# Fitting a nanobody to a Halomonas PAS domain

The surface this nanobody covers is a patch of helices and loops on a PAS domain-containing protein from Halomonas sp. It mixes glutamates and an arginine with prolines, alanines and glycines.

Target sequence: MSIGPVELAHFWDLSPTGHAVVDEHGILLAANRTLANWMEEPPAALIGSPASELFTPTSRVLYLGLLAYRLAVGSRAEEIHLELAIPGGIPMPVLCSGRRIRYQGAHLVLLTLQEFSRKHAFEKEILEARQASEQHLKQREAR

Starting nanobody: EVQLVESGGGLVQAGGSLRLSCVASGITLGNFRMAWYRQPPGNERDWVATISATATNYADSVKGRFTVSRDNAKNTLYLQMNSLEPEDTATYYCWDINNNIWGQGTLVTVSS

Every structure and outcome here is computed, and none comes from a binding measurement. Residues are numbered sequentially along each chain, not by an antibody scheme. Each round makes its swaps in the current lead, the best binder design so far.

## Round 1: N100R

Before N100R goes on the order sheet, does it hurt binding? Yes, predicted binding suffers. In CDR3, Asn100 rests on target Pro87 and hydrogen-bonds to the backbone of Gly88 and Gly89. Arginine lies against target Thr56 and Pro91 instead, apparently a poor trade.

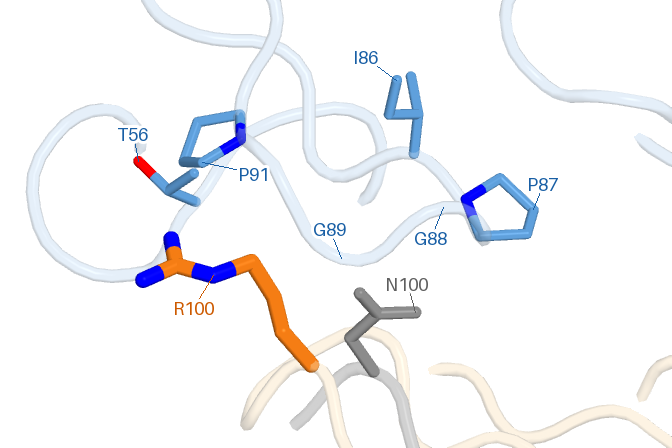
N100R near target Pro87, Gly89 and Pro91, with the old side chain gray, the new one orange and target residues blue. These views use one predicted model apiece and draw its polar contacts as dashes; a bond that most other predictions lack is treated as absent in the text.

## Round 2: T50I

Is T50I beneficial, detrimental or neutral? Strongly detrimental, by prediction. Thr50 in CDR2 hydrogen-bonds to target Glu41. Isoleucine has no polar group to offer that carboxylate, and no reliable binding arrangement emerges.

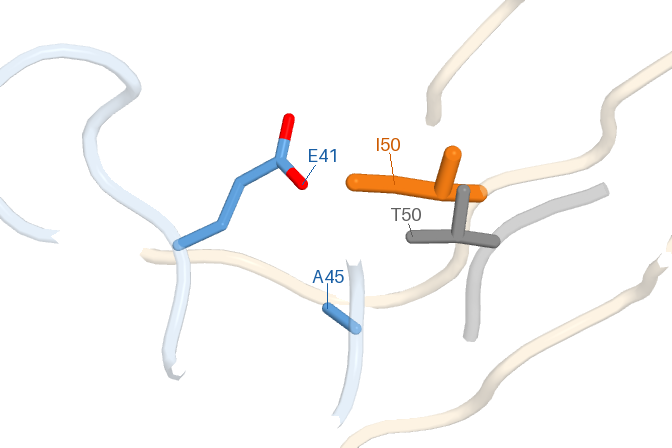
T50I beside target Glu41 and Ala45.

## Round 3: S52Y

Does the nanobody bind better with S52Y? No, it is predicted to bind worse. Ser52 in CDR2 nestles against target Ser49 and hydrogen-bonds to it. Tyrosine may be too bulky, though the modelled complex is too uncertain to confirm that.

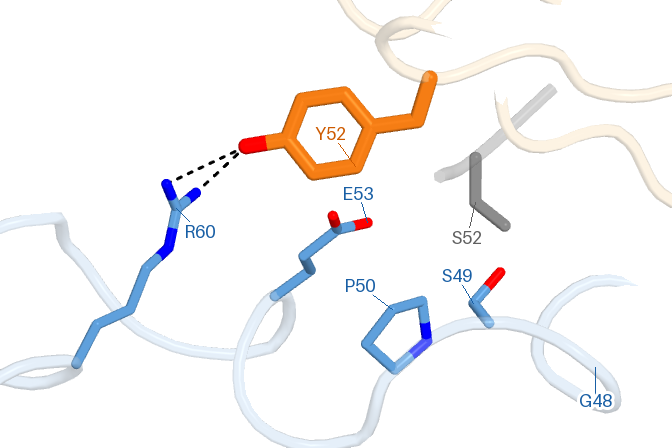
S52Y near target Ser49, Pro50 and Glu53.

## Round 4: N98D

Would ordering N98D cost us binding? No, it is predicted to help greatly, and it enters the current lead. Asn98 in CDR3 hydrogen-bonds to target Arg60, whereas aspartate only grazes target Gly88 and Gly89 as the binder shifts. Binder Arg33 and Thr54 gain hydrogen bonds while Tyr37 and Ser52 lose theirs. These contacts do not readily explain so large a gain.

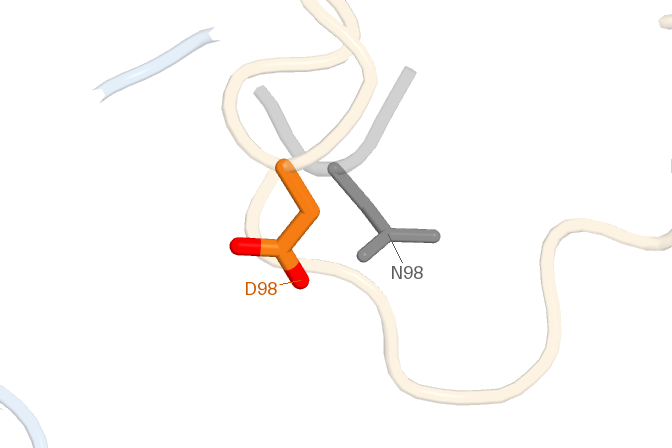
N98D, with the old binder laid onto the new pose.

## Round 5: I97A

Which word fits I97A: beneficial, detrimental or neutral? Beneficial in the prediction, so it is kept. Ile97 in CDR3 leans on target Glu41 and Pro87, while alanine just brushes Ala85. The binder moves again, bringing its Phe32 against target Glu53 and Arg60. The smaller side chain may let it settle better.

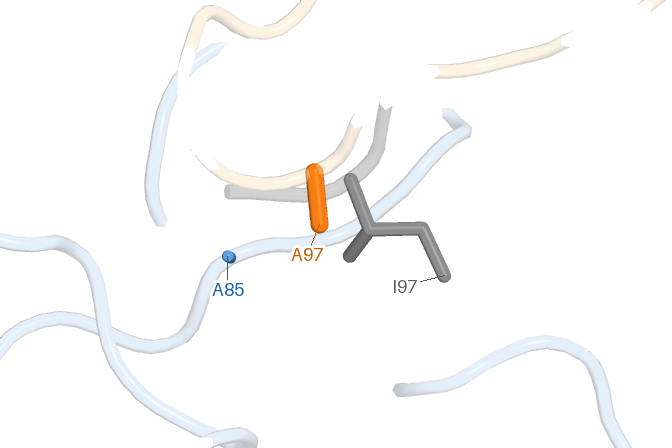
I97A near target Ala85, with the old binder laid onto the new pose.

## Round 6: A55W

Does A55W improve binding? No, computed binding is far worse. Ala55 in CDR2 sits on target Gly48. Tryptophan also covers target Ile47 and Ser49, but binder Thr50, Ser52 and Ala53 lose hydrogen bonds. The big ring probably pushes the loop out of place.

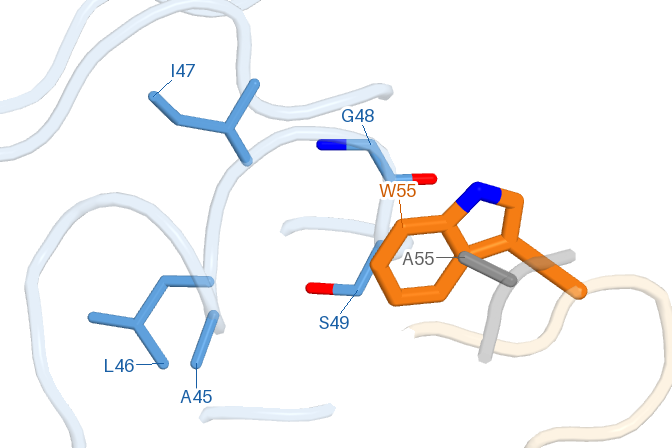
A55W against target Ile47, Gly48 and Ser49.

## Round 7: D98V

Before we order D98V, does it harm binding? Yes, predicted binding suffers badly. In the current lead, Asp98 now lies against target Pro57 and forms a salt bridge with Arg60. Uncharged valine hardly reaches either, and binder Phe32 loses its packing too. The charge pair seems to steady this area.

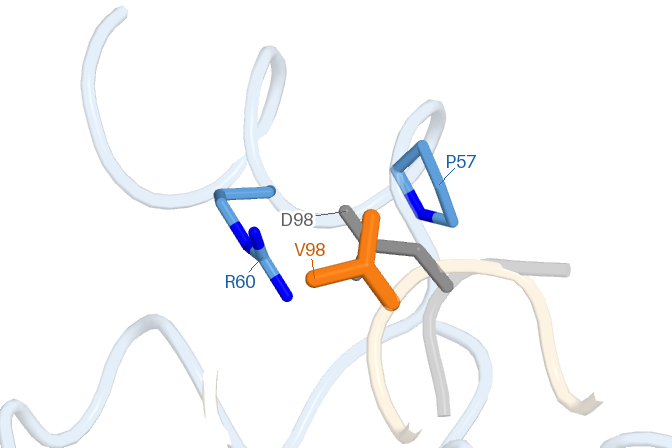
D98V beside target Pro57 and Arg60.

## Round 8: T50N

Would you call T50N beneficial, detrimental or neutral? Neutral, as modelled, so threonine stays. Asparagine preserves the hydrogen bond to target Glu41 and adds another to the backbone of Ala45, without evident benefit. Keeping a polar partner for the glutamate appears to be what matters.

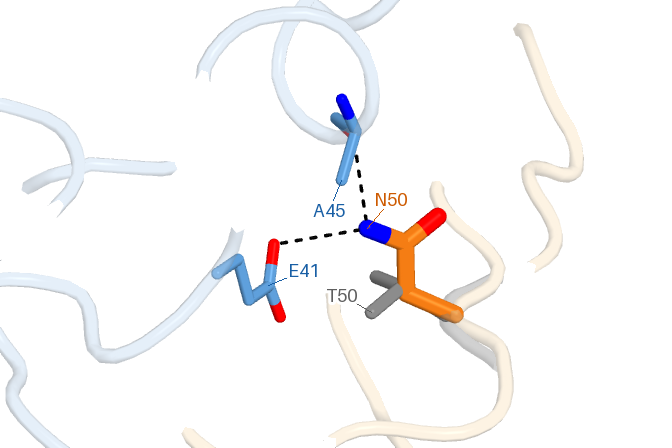
T50N beside target Glu41 and Ala45.

## Round 9: F32S

Is binding better with F32S? No, the prediction is worse. The ring of Phe32 in CDR1 lies against target Glu53 and Arg60. Serine makes no lasting contact, probably because it is too short, and the backbone of binder Arg33 loses its hydrogen bond to target Glu53.

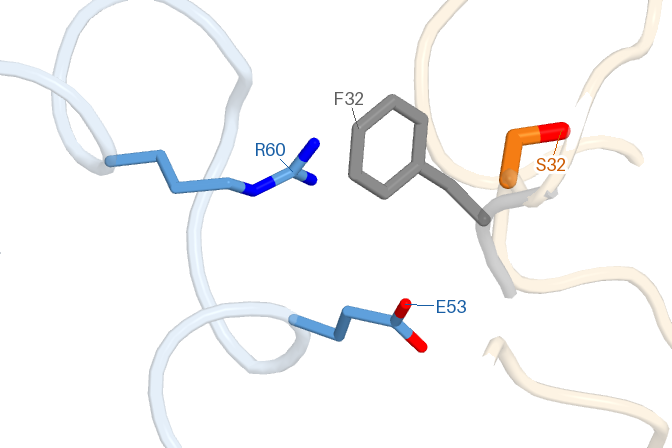
F32S near target Glu53 and Arg60.

## Round 10: F32L

If F32L goes on the order sheet, does binding suffer? Yes, severely, by prediction. Leucine is hydrophobic, yet it also fails to hold target Glu53 and Arg60. Binder Arg33 gains a salt bridge to that glutamate but loses backbone hydrogen bonds. A flat ring may matter more here than greasiness.

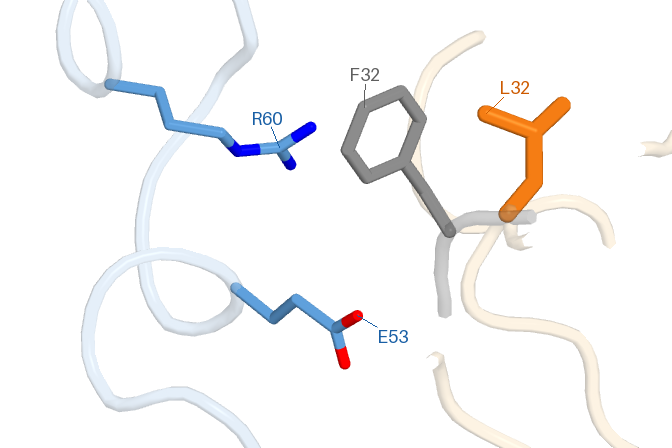
F32L near target Glu53 and Arg60.

## Round 11: F32Y/A35V/A53S

Is F32Y/A35V/A53S beneficial, detrimental or neutral? Beneficial, as computed, and all three swaps join the current lead. Tyr32 keeps the ring against target Glu53 and Arg60. Val35 in CDR1, like the alanine before it, only skims target Glu41. Ser53 in CDR2 retains the backbone hydrogen bond to target Glu53 and adds another through its hydroxyl. That bond plausibly helps, but no single swap can be credited.

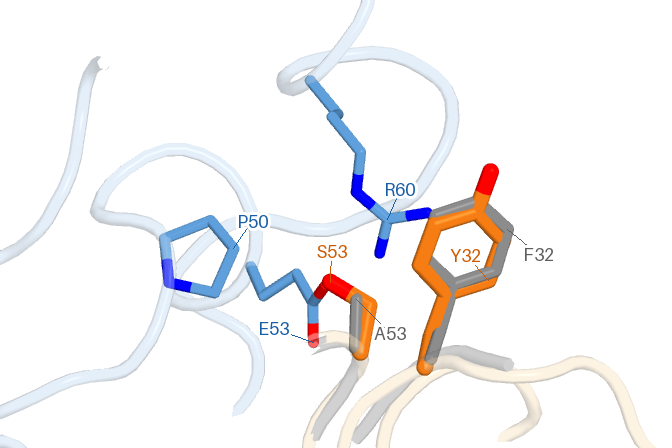
F32Y and A53S near target Pro50, Glu53 and Arg60.

## Round 12: N57R

Does the nanobody bind better with N57R? No, predicted binding is about the same, and asparagine stays. Asn57 in CDR2 hydrogen-bonds to the backbone of target Ala45 and Ile47. Arginine gives up the Ala45 bond but still rests on that residue and bonds to Ile47, which seems sufficient.

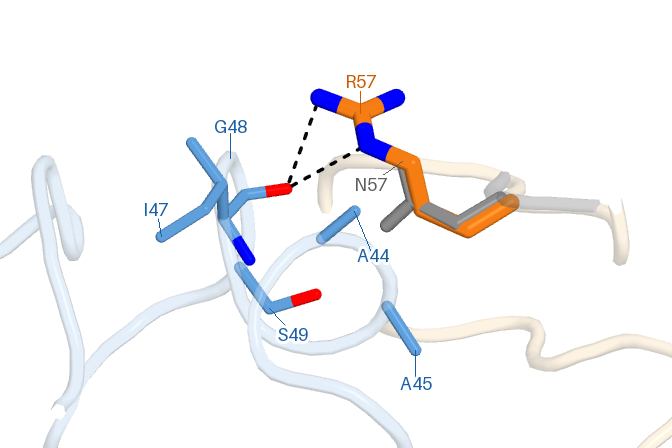
N57R near target Ala44, Ala45 and Ile47.

## Round 13: T50I

Would ordering T50I on the current lead hurt binding? Yes, predicted binding falls sharply. Threonine's hydrogen bond and packing with target Glu41 disappear, and isoleucine finds no stable partner. The binder shifts, and its Tyr37 lets go of target Glu40. As in rounds 2 and 8, the position appears to need polarity.

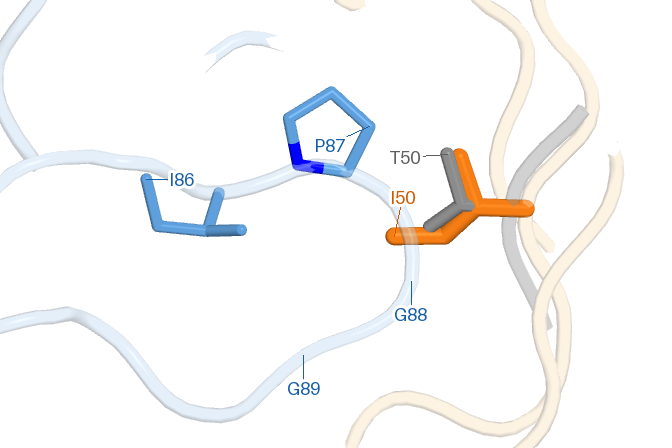
T50I with target Ile86 to Gly89, the old binder laid onto the new pose.

## Round 14: D98E

Which describes D98E: beneficial, detrimental or neutral? Neutral in the prediction, so aspartate remains. Glutamate keeps both the contact with target Pro57 and the salt bridge to Arg60. Set beside valine's result, this suggests that charge counts for more than exact length.

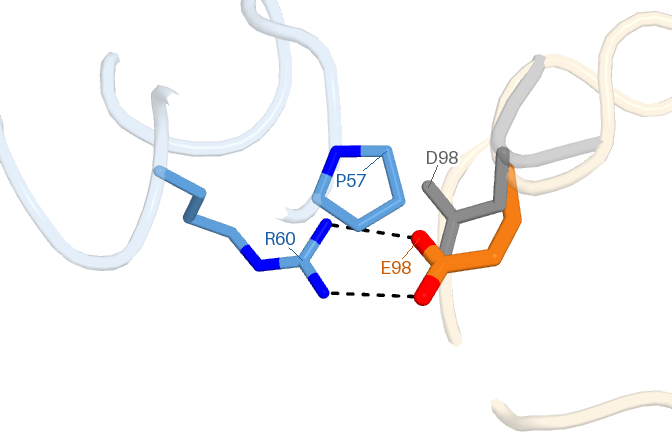
D98E beside target Pro57 and Arg60.

## Round 15: N100R

Does N100R make the current lead bind better? No, it is modelled as about the same and is not kept. Unlike in round 1, arginine preserves asparagine's hydrogen bond to the backbone of target Gly89, while also touching Ala85 and Pro91. That retained bond may be why the swap is now tolerated.

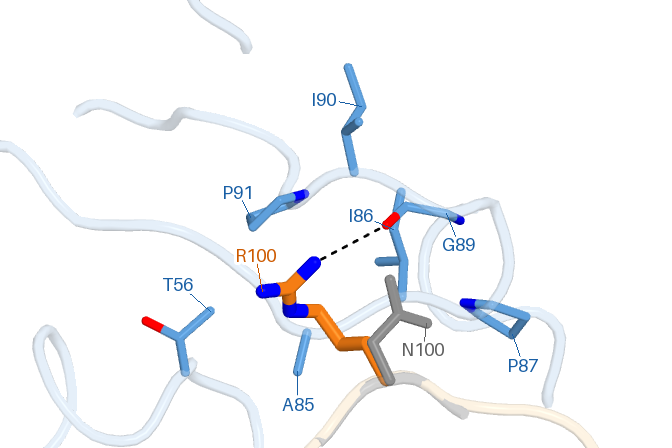
N100R near target Ala85, Gly89 and Pro91.

## Round 16: Y32G/R33L/N57R

Before we order Y32G/R33L/N57R, does it damage binding? Yes, the predicted loss is large, and the binder cannot be placed reliably. Glycine removes the ring that meets target Glu53 and Arg60. Leucine cannot reproduce binder Arg33's salt bridge to target Glu41 or its side-chain bonds to the backbone of Glu53 and Ala85. Since N57R alone is neutral, suspicion falls on the CDR1 pair, whose effects cannot be separated.

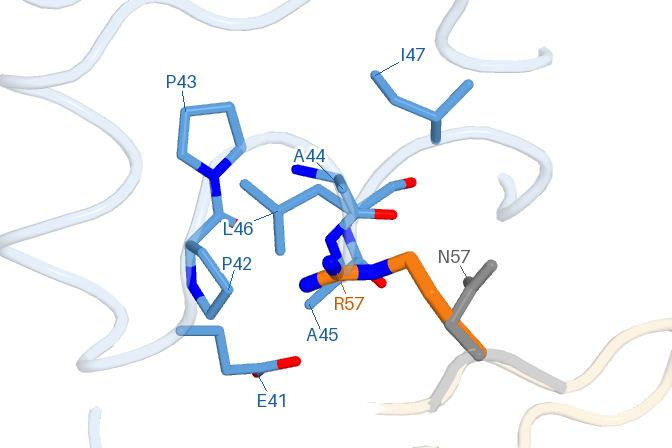
N57R near target Ala44, Ala45 and Ile47, with the variant laid onto the earlier design's pose.

## Round 17: S53G

Is S53G beneficial, detrimental or neutral? Highly detrimental, as computed. Ser53 holds target Glu53 through both backbone and hydroxyl, while glycine keeps no persistent contact. Binder Ser52 picks up that glutamate, but Thr54 loses target Ile27, Gly48 and Pro50. Alanine serves in earlier leads without a hydroxyl, so glycine's flexibility may be loosening CDR2.

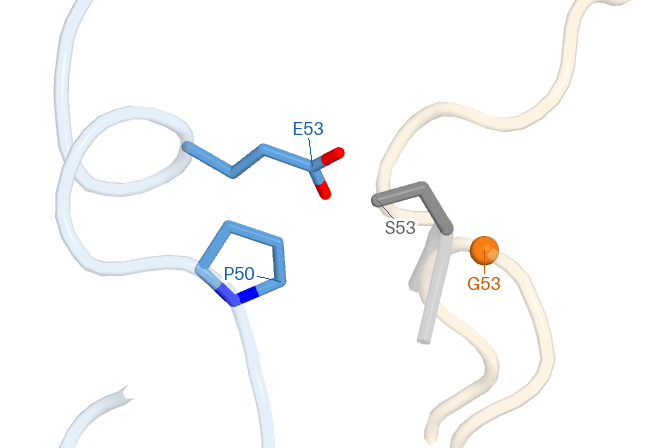
S53G beside target Pro50 and Glu53.

## Round 18: W95D

Is the target bound better with W95D? No, far worse, by prediction. Trp95 in CDR3 spreads across target Ala85, Ile86 and Pro87. Small, charged aspartate is presumably a poor match for that nonpolar stretch, and no dependable complex emerges.

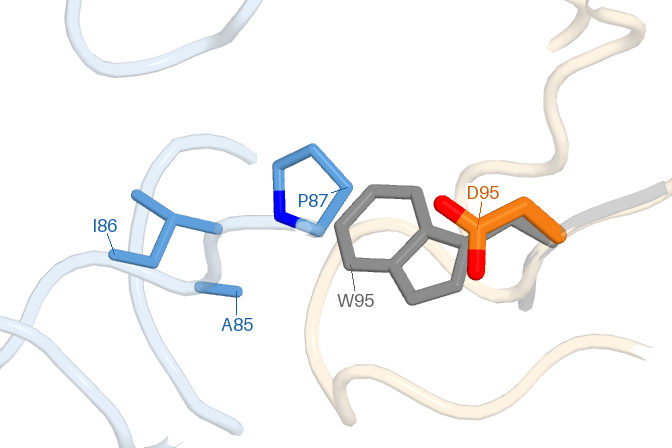
W95D near target Ala85, Ile86 and Pro87, with the variant laid onto the earlier design's pose.

## What this target wants

The best design is the lead from round 11, carrying F32Y/A35V/A53S/I97A/N98D. It is predicted to bind far better than the starting nanobody, with a confidently modelled interface.

Final sequence: EVQLVESGGGLVQAGGSLRLSCVASGITLGNYRMVWYRQPPGNERDWVATISSTATNYADSVKGRFTVSRDNAKNTLYLQMNSLEPEDTATYYCWDADNNIWGQGTLVTVSS

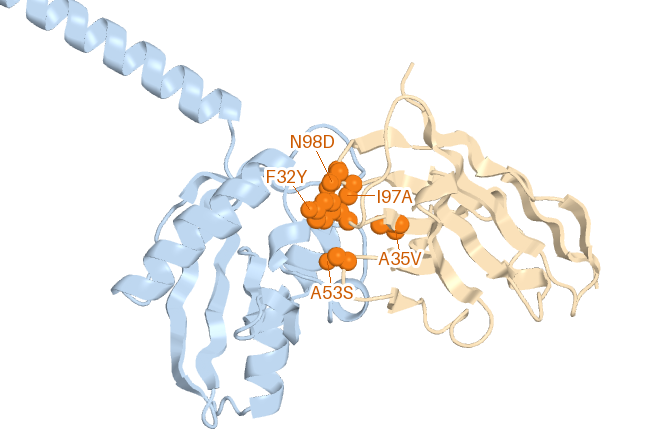
The final complex, with the target pale blue, the binder pale orange and side chains that differ from the start as orange spheres.

The predictions favor aromatic rings at binder position 32, against target Glu53 and Arg60, and at 95, over target Ala85 to Pro87. They favor meeting each target charge with a suitable binder partner: Arg33 and a hydrogen-bond donor at 50 for Glu41, serine at 53 for Glu53, and an acid at 98 for Arg60. Small side chains suit binder positions 52, 55 and 97, while 57 and 100 accept asparagine or arginine in the final design. Framework residues Tyr37, Arg45, Trp47 and Trp102 complete the interface, though no swap tests them.

The changes to avoid, on these predictions, are bulky rings at 52 or 55, glycine at 53, branched hydrophobic side chains at 50 or 98, and loss of the rings at 32 or 95.